The target was a Macro domain-containing protein from Caudoviricetes.

Target sequence: MLEARGNMLEMECDALCITTNGFVKSNGASVMGAGIAKQMRVTILGLDKILGQKIAREGNNVHFLLNYNNIGIVSFPVKPITEISNGENFVKHKFFPIGTTVPGWACKANIDLIVRSCQQLVALANQYGWQRVLLPRPGCGAGELNWGHVKKVIEPLLDDRFIVCTY

Starting minibinder: GAEELYRELERIIKKYAKELSIEDFINMLEFFLDEARAGKITARQLREYIRAIIKFYRKYDTEVYRRIFRELLRLAEKYRGV

Here is the predicted structure of the unmutated complex.
């Protein structure tokens, strides 16, 4: 696993991962409201519908979504579909009364899901023959996880094809 | 009744759908409306949750928030017995 500083949207790669959650709205769209997910939703018209359809049909998994300018756009789950509120398991800019359902876009990121997503990403990269795959620090922005902790867990899962980017 | 509450809430959500400064708040309203329409929460719970999230978001105090809060509170009061 390698690390780089820079705007990952300006870096050369075979595939670019966007960190995602598993919640699908009643209209079939995913919620891509922050970070790289929001930037890509604004850049690629209908990306939220494509992701929502993949999740509804195939689950909250790593998915190849589409090619954009010869780059594979890949969803990388860091948040679940839903949780039940305990008053603390949602991110700081949101509020869900205790006992209500917390949609995945409002949850804190889940380290076990990130581990599973790393394993799925490696398998997908092998399938597509990708040699240079970019991802943000998974779950460490809007997901509120500590990078030092996440790095310790994911570094042994990712070989040097995978470049974790931060500004 | 409950269906009229849901239709009026949806109209308010759509009215503010392009206000990017409150996108997070709109997403929460839409989520709770969908839960109510699916029967996962009651109309009374929906009104209670609207009041709870308004209380939380008042700390951001913008003209857009003040406008939608006024509409939502009038709606919740209009349907108080539902």
């Amino acid at each position: 696993m390698l690390e780089a500083r820079g705007n990952m949207l300006e870096m050369e790669c075979d595939a670019l991962c966007i960190t995602t959650n598993g919640f699908v709205k009643s209209n079939g769209a995913s919620v891509m409201g922050a970070g790289i997910a929001k930037q890509m939703r604004v850049t690629i018209l209908g990306l939220d519908k494509i992701l929502g359809q993949k999740i509804a049909r195939e689950g909250n998994n790593v998915h190849f979504l589409l090619n954009y300018n010869n780059i594979g756009i890949v969803s990388f789950p860091v948040k679940p579909i839903t949780e039940i509120s305990n008053g603390e398991n949602f991110v700081k800019h949101k509020f869900f009364p205790i006992g209500t359902t917390v949609p995945g876009w409002a949850c804190k990121a889940n380290i076990d899901l990130i581990v599973r997503s790393c394993q799925q990403l490696v398998a997908l990269a092998n399938q597509y023959g990708w040699q240079r795959v970019l991802l943000p620090r998974p779950g460490c922005g809007a997901g509120e996880l500590n990078w030092g902790h996440v790095k310790k867990v994911i570094e042994p899962l990712l070989d040097d094809r995978f470049i974790v980017c931060t500004y | 009744g409950a269906e009229e509450l849901y239709r009026e809430l949806e109209r308010i959500i759509k009215k503010y759908a392009k206000e990017l400064s409150i996108e997070d708040f709109i997403n929460m309203l839409e989520f709770f409306l969908d839960e109510a329409r699916a029967g996962k929460i009651t109309a009374r719970q929906l009104r209670e949750y609207i009041r709870a999230i308004i209380k939380f978001y008042r700390k951001y105090d913008t003209e857009v928030y003040r406008r939608i809060f006024r509409e939502l509170l009038r709606l919740a009061e209009k349907y108080r017995g539902v």

All structures and effects described here came from computation, and none was measured by experiment.

Trial 1 changed the binder's L to E at position 20, E to Q at position 35 and A to G at position 52. There was reason to expect weaker binding than with the starting design, which remained the template. G52 gave up alanine's faint contact with the target's F95 and P97. The binder's F32 also left the target's T100, although binder E23 gained a salt bridge to target K38. No single edit could be blamed.

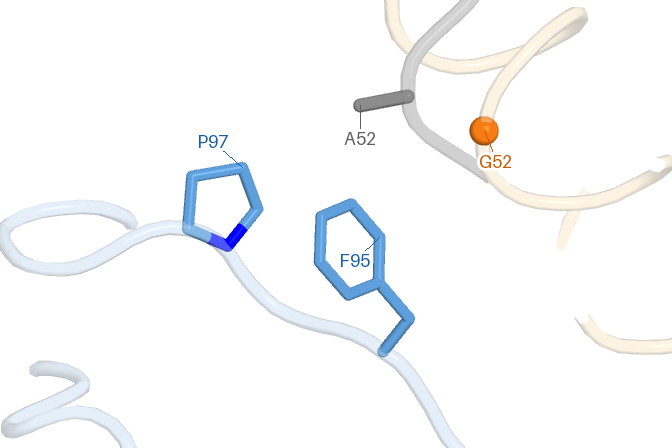
A to G at position 52, with the old side chain in gray, the new one in orange and the target's F95 and P97 in blue. Throughout, dashed lines are the polar contacts of just the one model drawn; only those that persist from model to model count as bonds in the text.

Trial 2 set E to D at position 23 and F to I at position 31 against the template: predicted binding was far weaker. The variant could not be placed reliably on the target. The binder's E23 had lacked a stable partner, whereas its F31 had nestled among the target's F23, F96, T101 and P103. Losing that broad ring was the likelier cause.

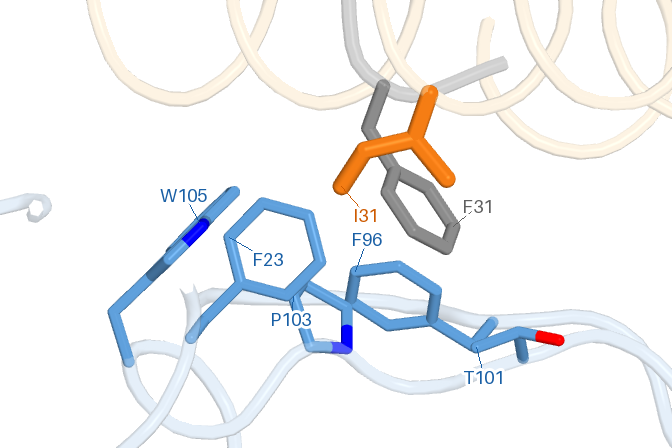
F to I at position 31, with the target's F23, F96, T101, P103 and W105.

Where trial 3 changed A to E at position 17, F to P at position 56 and Y to F at position 60, modelled affinity climbed. Position 56 switched from the target's F95 to its H93, against which the binder's F60 and K59 also settled. Binder A52 now met target F95, and binder E23 paired with target K38, while E17 stayed clear of the target. Better packing around the histidine may have outweighed the packing lost at the target's K94 and T100. All three edits entered the template.

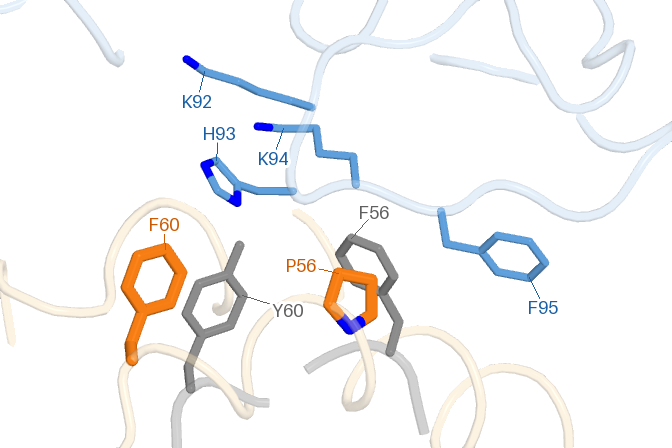
F to P at position 56 and Y to F at position 60, with the target's K92, H93, K94 and F95.

Trial 4 combined D to Y at position 34, Y to V at position 49 and P to Y at position 56. The takeaway was that computed binding deteriorated sharply. Position 34 traded a hydrogen bond to the target's S26 for simple packing. The short valine only grazed the target's P97, where tyrosine had covered both P97 and T100, and position 56 moved from the target's H93 back to F95. Any of these could have contributed, and none was kept.

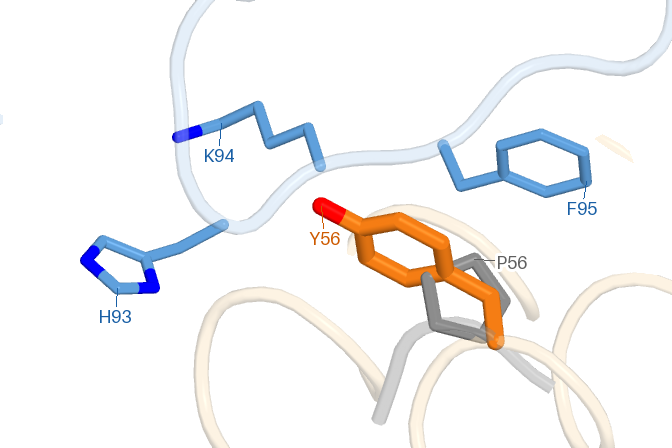
P to Y at position 56, with the old binder laid onto the new pose beside the target's H93, K94 and F95.

Trial 5 brought F to M at position 31 and Y to T at position 57. Relative to the template, predicted affinity was greatly lowered. Methionine reached the same target residues as phenylalanine, though a flexible chain may have filled that aromatic patch less well. Threonine lost both the tyrosine's packing against the target's H93 and its hydrogen bond to that residue's backbone, probably for lack of reach.

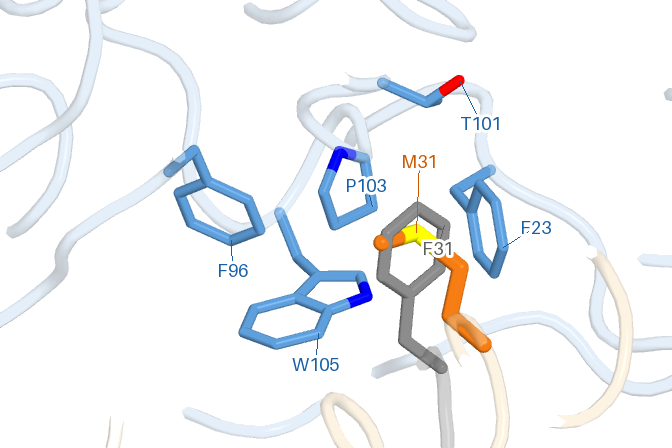
F to M at position 31, with the target's F23, F96, T101, P103 and W105.

In trial 6, there was reason to expect that I to L at position 12 and L to E at position 20 made binding stronger. Position 12 had no lasting target contact before or after, but E20, in a binder loop, formed a salt bridge with the target's K38. That charge pairing was a plausible source of the gain, although it had not formed with the same edit in trial 1. Both edits were carried forward.

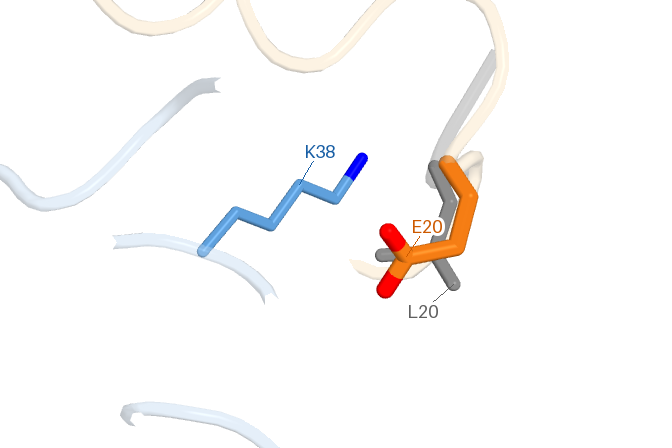
L to E at position 20, with the target's K38.

Trial 7 set N to W at position 27 and P to L at position 56 against the template: predicted binding was roughly equivalent. Tryptophan kept contact with the target's W105 and added V31 and G33, while leucine reached the target's K94 as well as H93. However, the binder's Y57 and K59 stopped packing against that histidine, so gains and losses may have cancelled. The template was unchanged.

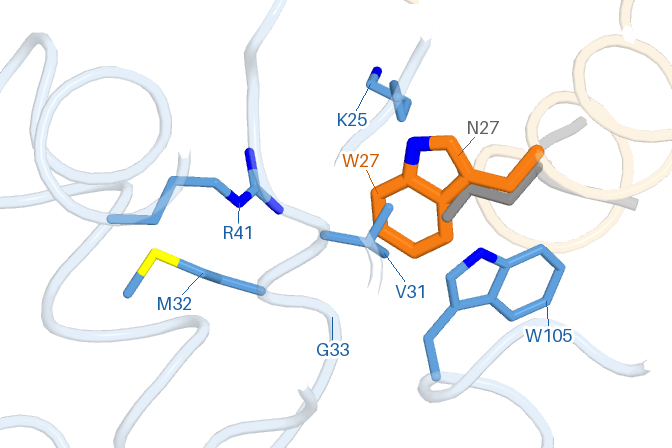
N to W at position 27, with the target's K25, V31, M32, G33, R41 and W105.

Where trial 8 changed only A to G at position 52, computed affinity rose. Alanine had rested against the target's F95. Glycine hardly reached that ring, but the binder's M28, Y49 and I53 all closed around it, while binder F60 left target H93. Removing the methyl group apparently let the ring sit among larger hydrophobic side chains. The edit joined the template. Its different showing in trial 1 may have reflected the accompanying edits or the earlier template, in which the binder's F56 lay against the same ring.

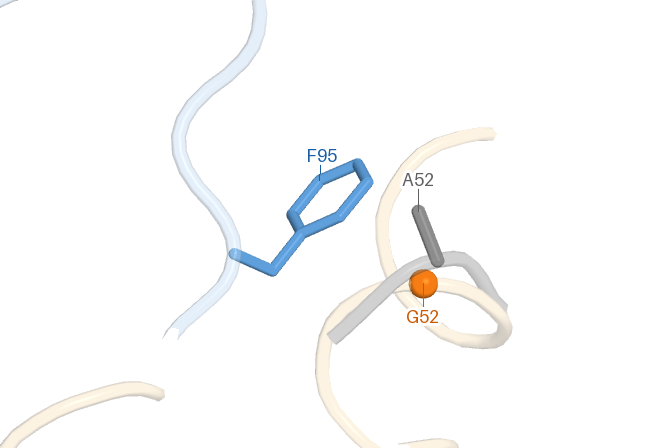
A to G at position 52, with the target's F95.

For trial 9, with M to G at position 28, E to H at position 35 and G to A at position 52, the takeaway was a steep decline in modelled binding. The binder's M28 had spanned the target's K94, F95, F96 and W105, and glycine retained only a trace of the last contact. Histidine lost the glutamate's hydrogen bond to the target's T101, and the binder's Y49 and I53 came away from target F95. Hollowing out the hydrophobic centre probably compounded the cost of restoring alanine.

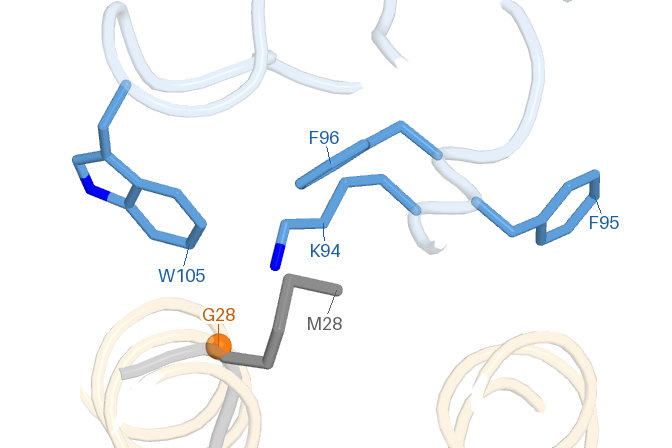
M to G at position 28, with the target's K94, F95, F96 and W105.

Trial 10 brought M to Y at position 28 and E to T at position 35. Expected affinity fell far below the template's. Tyrosine kept methionine's partners and even added a hydrogen bond to the backbone of the target's F95. Threonine, however, lost the bond to the target's T101, and the binder's N27, D34 and I53 lost their respective contacts with the target's W105, S26 and F95. The bulkier ring may have disturbed its neighbours, though its effect was not isolated.

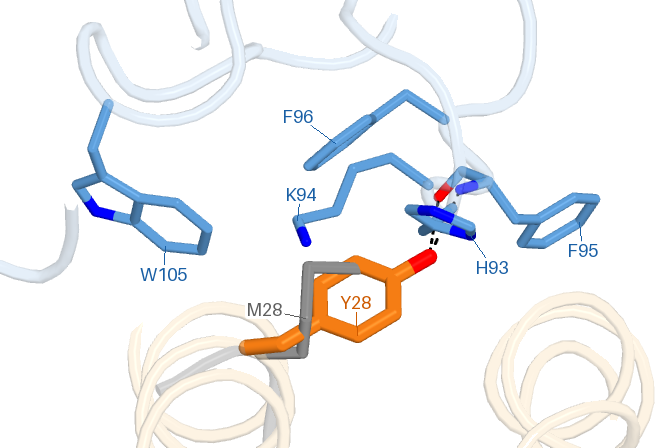
M to Y at position 28, with the target's H93, K94, F95, F96 and W105.

In trial 11, there was reason to expect that E to L at position 23 and E to P at position 35 made binding much weaker. Leucine could not keep the salt bridge to the target's R41, which paired with the binder's E20 instead. The hydrogen bonds from binder E35 and D34 to target T101 and S26 both disappeared, perhaps in part because proline distorted the binder's second helix.

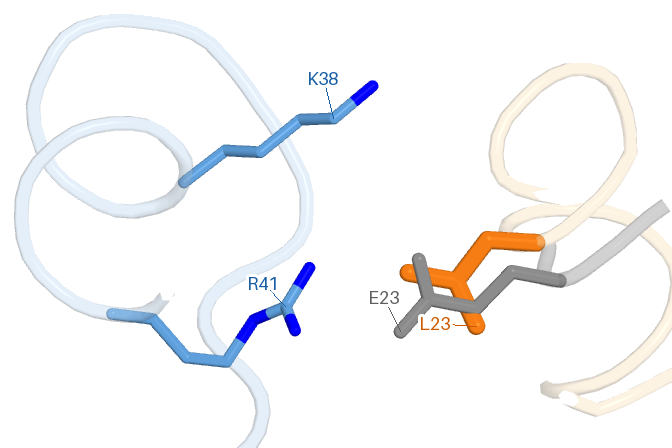
E to L at position 23, with the target's K38 and R41.

Trial 12 set I to L at position 53 against the template: predicted binding was weaker. Both side chains lay against the target's F95, so the contacts did not explain the difference. Isoleucine's branching may simply have fitted better there.

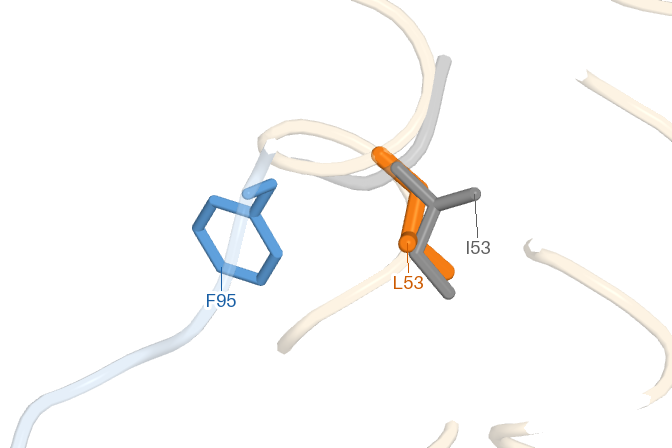
I to L at position 53, with the target's F95.

Where trial 13 changed N to H at position 27 and G to A at position 52, modelled affinity slipped. Histidine kept contact with the target's W105 and added V31. Alanine again met the target's F95, while the binder's M28, Y49 and I53 all lost it. This mirrored trial 8 and pointed to the methyl group as the likelier cause.

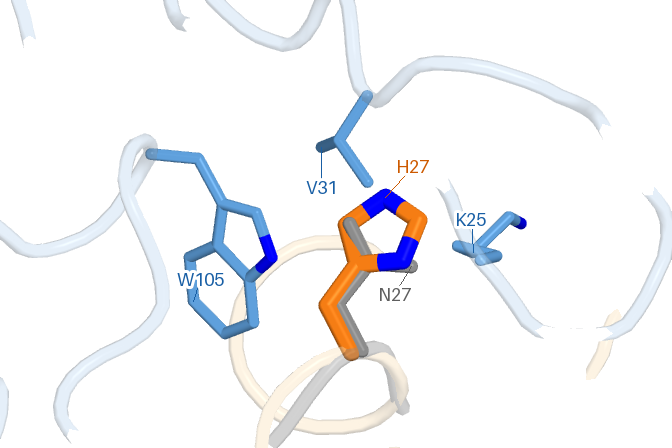
N to H at position 27, with the target's K25, V31 and W105.

Trial 14 combined E to W at position 23 and Y to L at position 57. The takeaway was that computed binding deteriorated badly. Tryptophan spread over the target's V31, M32, G33 and R41 but gave up the salt bridge to that arginine. Leucine lost the tyrosine's hydrogen bond to the target's K94, and packing around the target's F95 and F96 thinned. The new surface apparently could not make up for these losses.

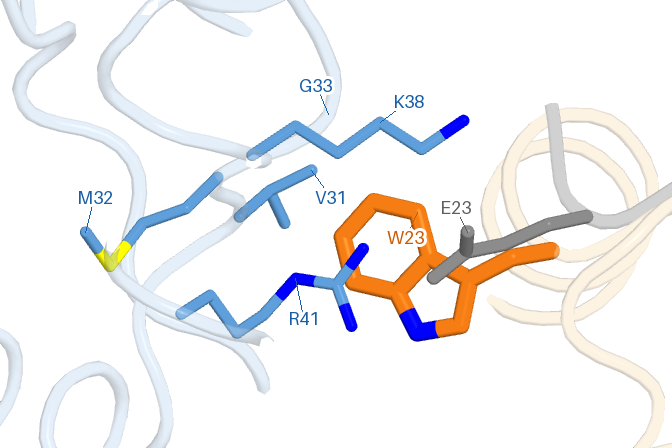
E to W at position 23, with the target's V31, M32, G33, K38 and R41.

Trial 15 brought E to A at position 17, F to L at position 32 and G to E at position 52. Relative to the template, predicted affinity was greatly lowered. Position 17 stayed off the target, while leucine lost the phenylalanine's contact with the target's F96. Glutamate lay against the target's F95 in place of the binder's M28 and Y49, probably bringing unwelcome bulk and charge to a hydrophobic site.

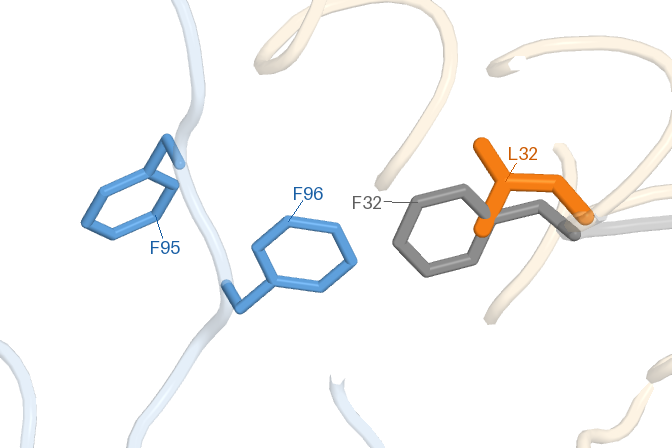
F to L at position 32, with the target's F95 and F96.

The best design was the template left by trial 8, which was predicted to bind far better than the start, with a confidently modelled interface. It carried I to L at position 12, A to E at position 17, L to E at position 20, A to G at position 52, F to P at position 56 and Y to F at position 60.

Final sequence: GAEELYRELERLIKKYEKEESIEDFINMLEFFLDEARAGKITARQLREYIRGIIKPYRKFDTEVYRRIFRELLRLAEKYRGV

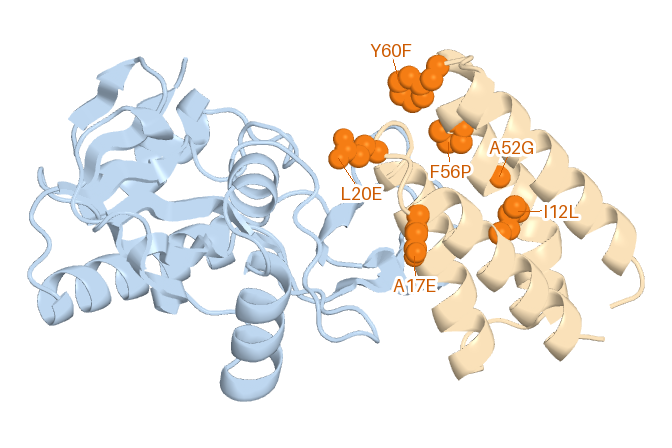
The final complex, with the target in pale blue, the binder in pale orange and the side chains that differ from the start as orange spheres.

The predictions favored a hydrophobic centre fitted around the target's F95 and F96, built from M28, F31 and F32 on the binder's second helix and Y49 and I53 on its third. The clearest evidence, from single edits, was for glycine at position 52, which seemed to leave room for the target's F95, and for isoleucine over leucine at position 53.

Around that centre, they favored acidic side chains, with the binder's E23, D24 and E30 facing the target's R41, K94 and K25, and its D34 and E35 hydrogen bonding to the target's S26 and T101. Glutamate at position 20 also appeared useful near the target's basic helix. The binder's P56, Y57 and K59 held the target's H93 and K94. Designs fared worse when they shrank the aromatics at positions 31, 32, 49 or 57, or replaced the binder's M28, E23, D34 or E35, although those edits were only tested in combination. Bulky residues that added contacts at the expense of existing ones brought no predicted gain.